# Side-chain replacements in a minibinder against a HAD family hydrolase

A phenylalanine, flanked on its helix by leucines and an isoleucine, marked a nonpolar patch ringed by charged residues. The patch belonged to the target, a HAD family hydrolase from the Bacteroidota/Chlorobiota group, or possibly one domain of it.

Target: MIEFEVPGLRKFQLKNLVLDYNGTIAFDGELIPGVEKLLSELSKQLKIYIVTADTFNKVKDFQNLIEAEVHILPPEDQIKLKADFVEILGQDSTVVIGNGANDSKMLKVSALGIAVIGKEGASSKTLQNADIVCNSIEDALNLLLNPKLIIATLRQ

Starting binder: SERERLARRYVRVARRFLQDMVKNHKYREKAQPIIAPILSMIRDNPGEFKSEEEVREFARGKMDKFLKRMAQ

Predicted structure:
């Protein structure tokens, strides 16, 4: 669990990390360099879930490298299904990182929504629903490893 | 270990229960992906349940919440 308090906002007790794959932690089917190490460190404190419509073999290999659960969602209603997934886990204890339009509601319903622009860009709807916007997945994951940065950014 | 054996038993009970619960449901295809996170919550916290019946009640509660939202 990653626990911190943001003055003027709320106390956070994060137990789950939900990630989109393509456009967020991967580019062109390949894991972005440095992500494996950061996720391995985060897995000591958070349960990591990867939600994707994609069945690339690289996703399955990634699951073997770190303790993460891969959930392949049906192609219909991805925006709603991703949000429902977060709600089942517990919205108030779940941080979400994504970039695509089908991540927009998932970020909105989470306790902490982080949008990543990355090489594929990010949906404007997902940026609008984010609590924090990062230029890279490395920066987003480092925020979770260094919660004082989250506090400085979100304090009111 | 005893905790791991308990977790495997409770996950097995919950999986069968949830699959039976949704197999003939109007929203069965959308409910299938929701089974896995419910099972993960049980697997990670087996000591929070006193019996297989408490496991089924927890699983039912989570799936009912999802199915109710699908109907809205």
């Amino acid at each position: 669990m990653i626990e911190f308090e943001v003055p003027g906002l709320r106390k956070f007790q994060l137990k789950n990390l939900v990630l989109d794959y393509n456009g967020t932690i991967a580019f062109d089917g390949e894991l972005i360099p440095g992500v494996e190490k950061l996720l391995s460190e985060l897995s000591k404190q958070l349960k990591i879930y990867i939600v994707t419509a994609d069945t690339f073999n690289k996703v399955k290999d990634f699951q073997n490298l770190i303790e993460a659960e891969v959930h392949i969602l049906p192609p219909e209603d991805q925006i709603k299904l991703k949000a429902d997934f977060v709600e089942i886990l517990g919205q108030d204890s779940t941080v979400v990182i994504g970039n695509g339009a089908n991540d927009s509601k998932m970020l909105k319903v989470s306790a902490l929504g982080i949008a990543v622009i990355g090489k594929e860009g990010a949906s404007s709807k997902t940026l609008q629903n984010a609590d924090i916007v990062c230029n890279s997945i490395e920066d987003a994951l480092n925020l979770l490893l260094n919660p004082k940065l989250i506090i400085a950014t979100l304090r009111q | 270990s005893e905790r791991e054996r308990l977790a495997r038993r409770y996950v097995r009970v919950a999986r069968r229960f949830l699959q039976d619960m949704v197999k003939n449901h109007k929203y069965r295809e959308k409910a299938q992906p929701i089974i896995a996170p419910i099972l993960s919550m049980i697997r990670d916290n087996p000591g929070e349940f006193k019996s297989e019946e408490e496991v089924r009640e927890f699983a039912r509660g989570k799936m009912d919440k999802f199915l109710k939202r699908m109907a809205q």

All structures and binding effects described here were computed, not measured.

The 72-residue binder laid its second and third helices against target L81, F85, I88 and L89 and their surroundings. Each step tested one replacement in the binder against the baseline, the best design up to that point.

## Step 1: P37F

Introduced into the baseline, P37F produced a predicted loss in binding. The proline, in helix 2, had rested on target F85, I88 and L89, whereas the variant could not be placed reliably. An aromatic ring was probably too bulky here.

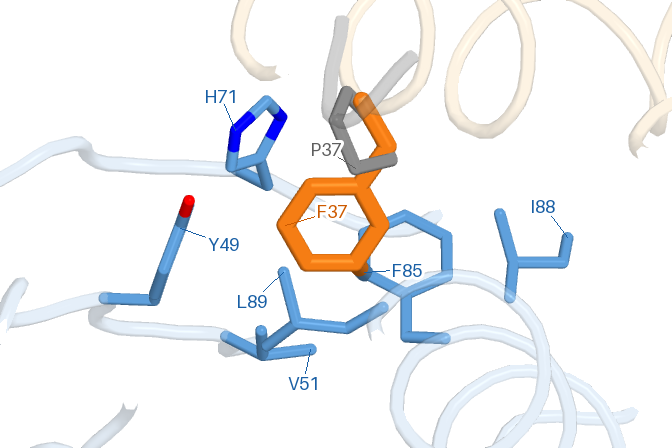
P37F near target F85, I88 and L89, with the old side chain gray, the new one orange and target residues blue. Each close-up shows one of several predicted models, with close polar atoms joined by dashes; the text counts only contacts that most of the models share.

## Step 2: P33E

With P33E applied, predicted binding was greatly reduced. This helix 2 proline had lain against target L73 and P74, and no dependable binding geometry emerged without it. A charged side chain may be a poor partner for those nonpolar residues.

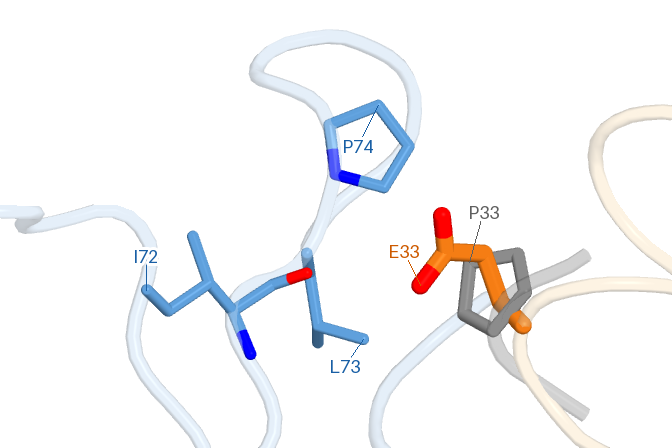
P33E beside target I72, L73 and P74.

## Step 3: A36S

The predicted affinity of the A36S variant came out about even with the baseline. The alanine in helix 2 had only grazed target E69 and H71. Serine formed a hydrogen bond to H71, perhaps merely replacing bonds to water, and was not kept.

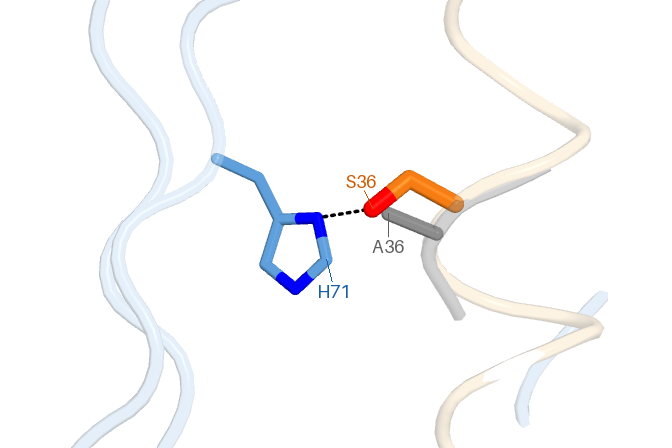
A36S beside target H71.

## Step 4: K62R

K62R produced a loss in predicted binding. The lysine, in helix 3, had donated a hydrogen bond to the backbone of target I88. Arginine preserved the charge but left the binder's position uncertain, suggesting that side-chain shape mattered too.

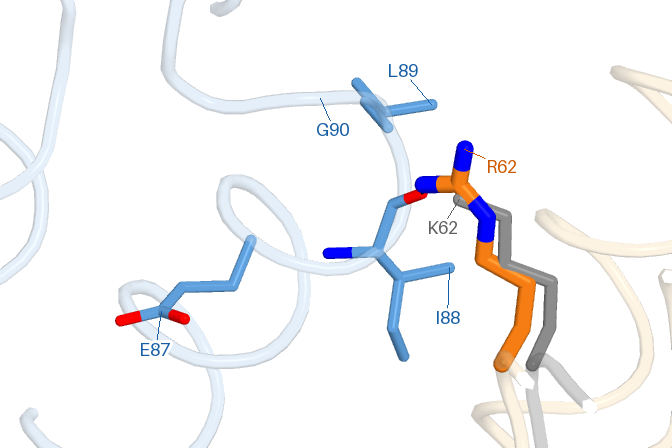
K62R near target E87, I88, L89 and G90.

## Step 5: R69Y

With R69Y applied, binding was expected to be much weaker. Although close to the positive target K80, this helix 3 arginine had formed salt bridges with target D84 and E87. Neutral tyrosine could not replace them, which may explain why no reliable complex was found.

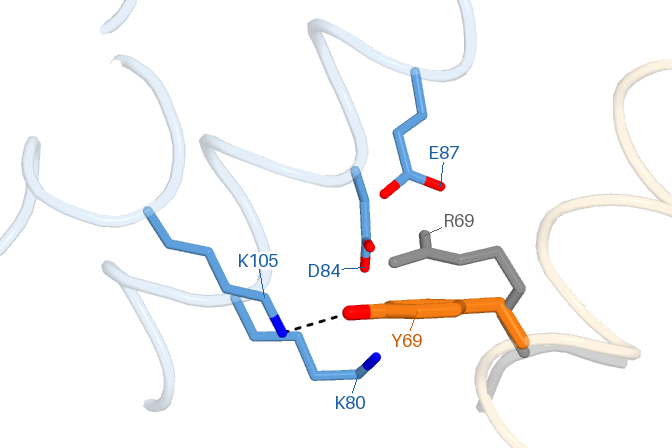
R69Y among target K80, D84, E87 and K105.

## Step 6: E48D

The E48D variant came out ahead in predicted affinity and became the baseline. Neither the glutamate nor the shorter aspartate, in a binder loop, made lasting contact with the target, so the contacts did not explain the gain.

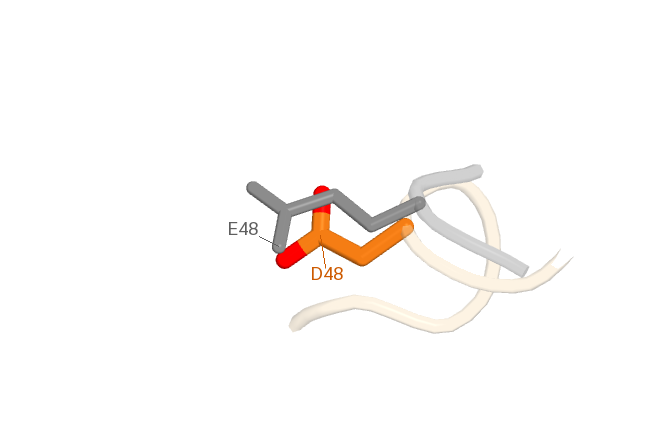
E48D, with no target residue close enough to be drawn.

## Step 7: P37S

Introduced into the new baseline, P37S produced a large predicted loss in binding. Proline had been touching target F85 and I88, while the serine variant had no well-defined placement. Serine is small, but its hydroxyl was probably costly to bury on this nonpolar surface.

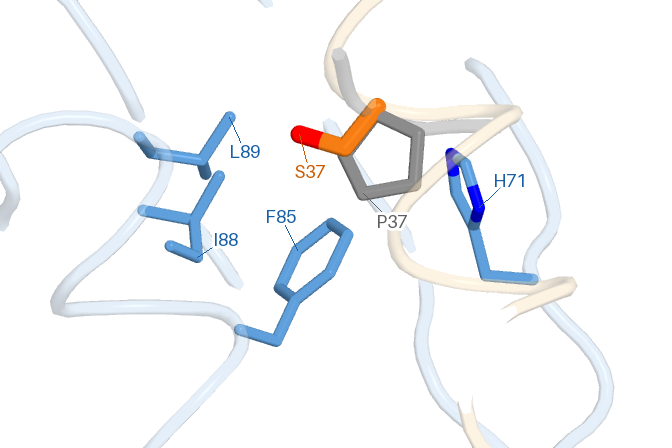
P37S near target H71, F85, I88 and L89.

## Step 8: P33K

With P33K applied, modelled binding fell sharply. The proline's contact with target P74 gave way to an unresolved binding geometry. Since both charges had now fared badly, the position seemed to need something compact and nonpolar, or proline's particular backbone shape.

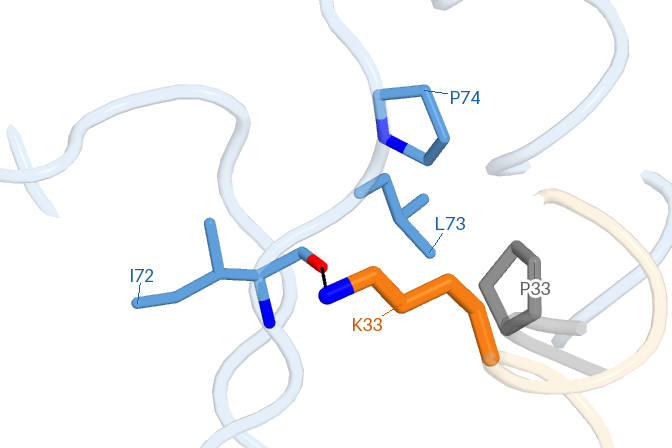
P33K beside target I72, L73 and P74.

## Step 9: P37A

In predicted affinity, the P37A variant came out far ahead, and it became the baseline. Proline had touched target F85 and I88, and alanine kept only F85. Elsewhere, binder P33 gained contact with target L73, binder K62 settled on target I88, and binder R69 made a backbone hydrogen bond with target K80.

Alanine is smaller than phenylalanine, lacks serine's hydroxyl and suits a helix better than proline. That combination plausibly let the binder seat more closely.

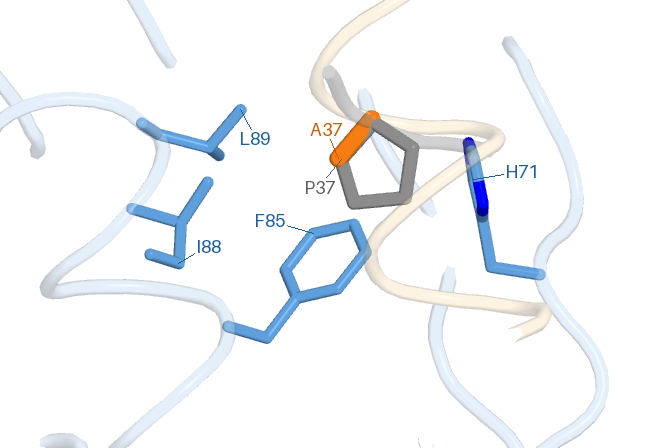
P37A near target H71, F85, I88 and L89.

## Step 10: S40N

S40N produced a large loss in computed binding. The serine in helix 2 had hydrogen-bonded to target E69, on a strand, but the variant could not be positioned with confidence. Asparagine's longer amide side chain may have fitted poorly there.

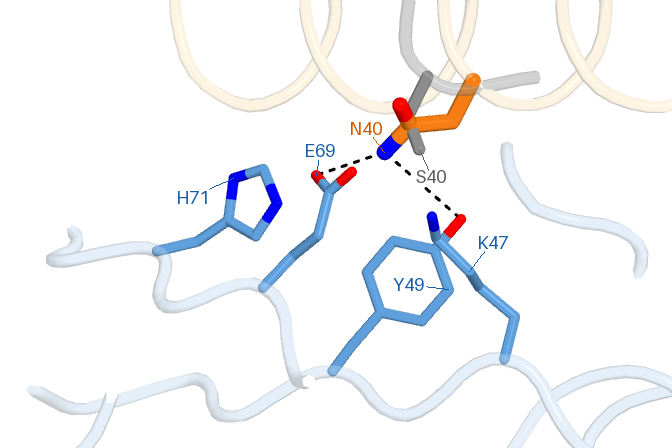
S40N facing target K47, Y49, E69 and H71.

## Step 11: I34M

With I34M applied, predicted binding was greatly enhanced, and the replacement joined the baseline. Isoleucine, in helix 2, had covered target F85 and I88, and methionine extended that coverage to L81 and D84. Binder I38 also met target I88, and binder M70 met target L81. The long, flexible side chain apparently followed the target helix better than a branched one.

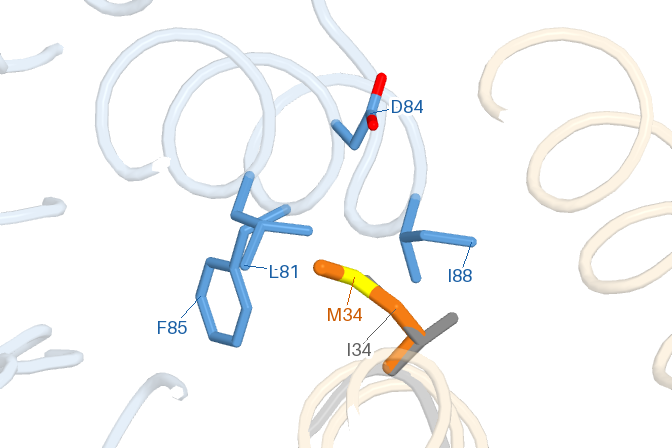
I34M against target L81, D84, F85 and I88.

## Step 12: F66Q

The predicted affinity of the F66Q variant came out far behind the baseline. The helix 3 phenylalanine had lain on target L81 and D84, whereas glutamine touched D84 and I88. Binder M70 lost target K80 and L81, and binder K62 no longer rested on I88. The ring probably supplied a nonpolar surface that an amide could not.

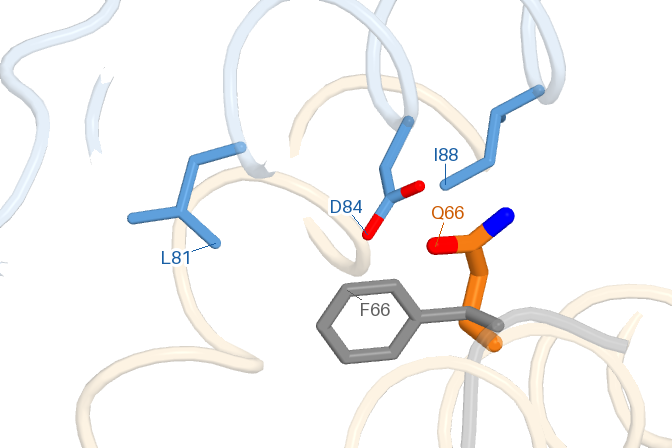
F66Q against target L81, D84 and I88.

## Step 13: M41F

Introduced into the baseline, M41F produced a large predicted loss in binding. Methionine, in helix 2, had nestled against target I88 and L89, which phenylalanine only brushed. Binder A37 picked up both, but binder P33 lost target P74 and binder S40 lost its bond to target E69. The rigid ring may have shifted the helix.

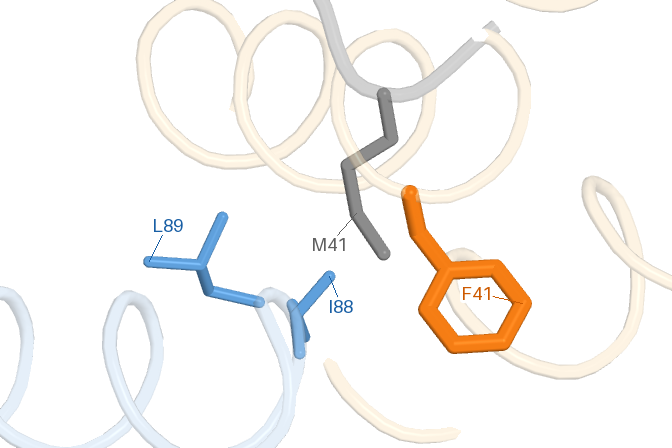
M41F beside target I88 and L89.

## Step 14: K62N

With K62N applied, binding was predicted to be much reduced. Lysine had both leaned on target I88 and hydrogen-bonded to its backbone, while asparagine scarcely reached it. Binder M41 also lost I88. Taken with K62R, this suggested a need for lysine's length and slender, charged tip.

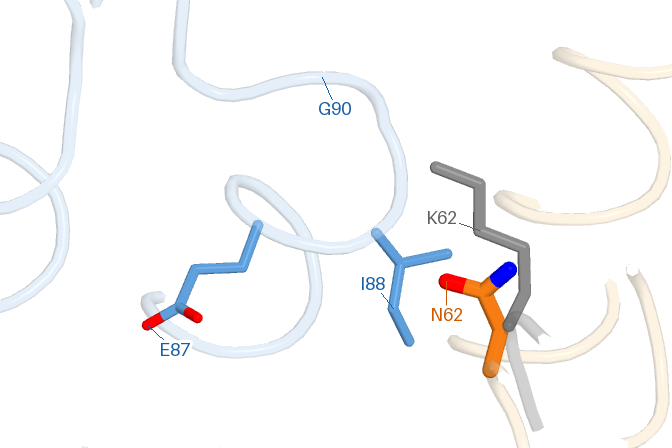
K62N near target E87, I88 and G90.

## Step 15: M34N

The M34N variant came out far behind in computed affinity. Methionine had spanned target L81, D84, F85 and I88, but asparagine retained only I88, and binder P33 and M41 lost contacts too. A short polar side chain presumably left the nonpolar patch poorly covered.

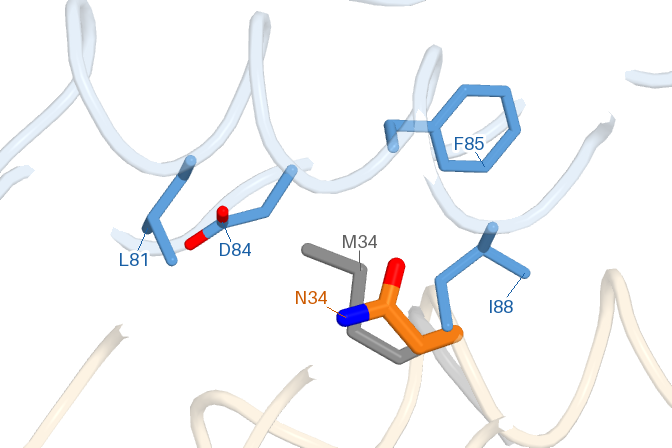
M34N against target L81, D84, F85 and I88.

## Step 16: A36S

Introduced into the current baseline, A36S produced essentially no net change in predicted binding and was not kept. This time serine, like alanine, only skimmed target H71, and binder K30 lost contact with target P74. Position 36 appeared to be peripheral.

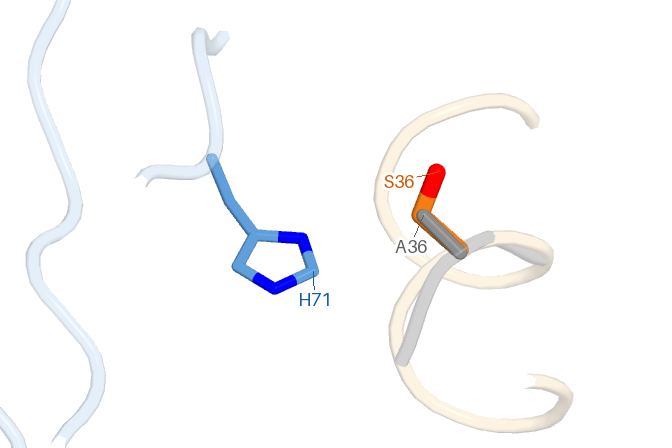
A36S beside target H71.

## Step 17: I38K

With I38K applied, modelled binding was reduced. Both side chains, in helix 2, touched target I88. New salt bridges joined binder K65 to target E87 and binder R69 to target D77, but binder K30 lost its bridge to D77 and binder K62 its backbone hydrogen bond. A charge beside the nonpolar patch may have prompted this rearrangement.

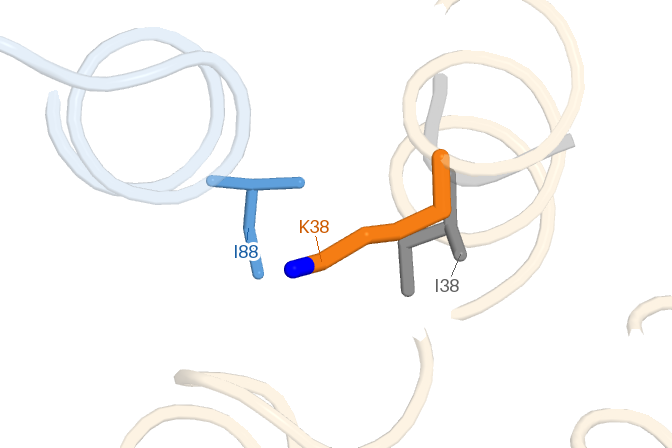
I38K beside target I88.

## Step 18: S40V

The predicted affinity of the S40V variant came out about even, and the baseline retained serine. Valine exchanged the hydrogen bond to target E69 for packing against target Y49 and E69. The bond was thus replaceable and, given S40N, compact shape probably mattered more than polarity.

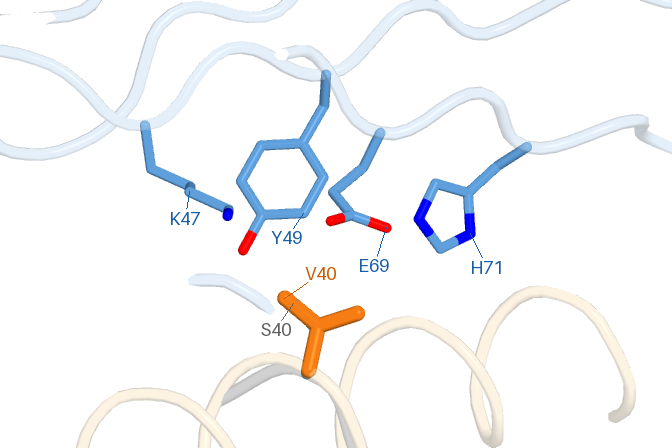
S40V facing target K47, Y49, E69 and H71.

## Step 19: P33Q

P33Q produced a large loss in predicted binding. Proline had touched target L73 and P74, and glutamine kept only P74. Binder K30, M34 and I38 also lost contacts. Because glutamine is neutral, charge alone could not account for the losses at this position, which more likely depended on proline's compact ring.

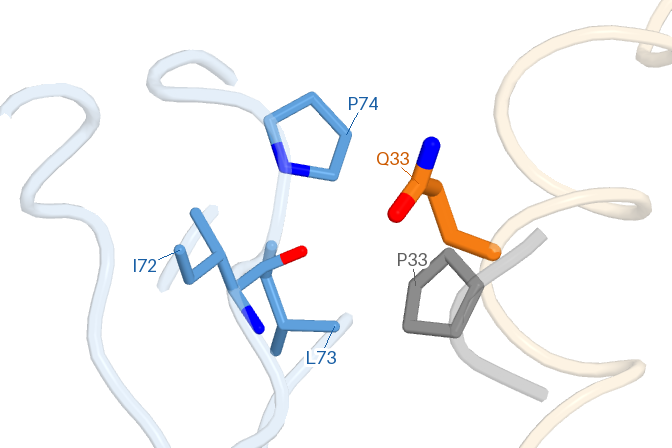
P33Q beside target I72, L73 and P74.

## The resulting design

The best design combined E48D, P37A and I34M. Its predicted binding was far better than that of the starting binder, and its interface was modelled with confidence.

Final binder: SERERLARRYVRVARRFLQDMVKNHKYREKAQPMIAAILSMIRDNPGDFKSEEEVREFARGKMDKFLKRMAQ

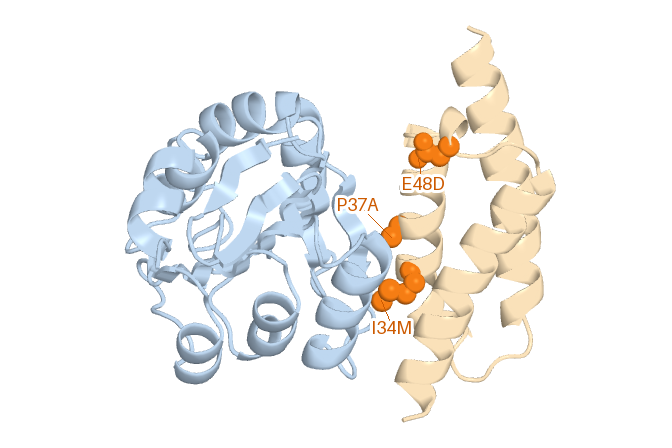
The final complex, with the target pale blue, the binder pale orange and the side chains changed by E48D, P37A and I34M as orange spheres.

## What the target wants from a binder

The predictions favored close, nonpolar coverage of target L81, F85, I88 and L89. On the binder, this meant a small alanine at 37, flexible methionines at 34 and 41, isoleucine at 38 and phenylalanine at 66, with proline at 33 against target L73 and P74.

At the rim, they favored binder K62 reaching the backbone of target I88 and binder R69 pairing with target D84 and E87. Binder K30 and D44 also formed salt bridges, with target D77 and K47, and binder M70 lay on target K80 and L81, but these positions were not varied. Position 40 accepted serine or valine, position 36 accepted alanine or serine, and aspartate was preferred at 48 for no evident reason.

The predictions disfavored polar or charged side chains at 33, 34, 37, 38 and 66, phenylalanine at 37 or 41, asparagine at 40, arginine or asparagine at 62, and tyrosine at 69.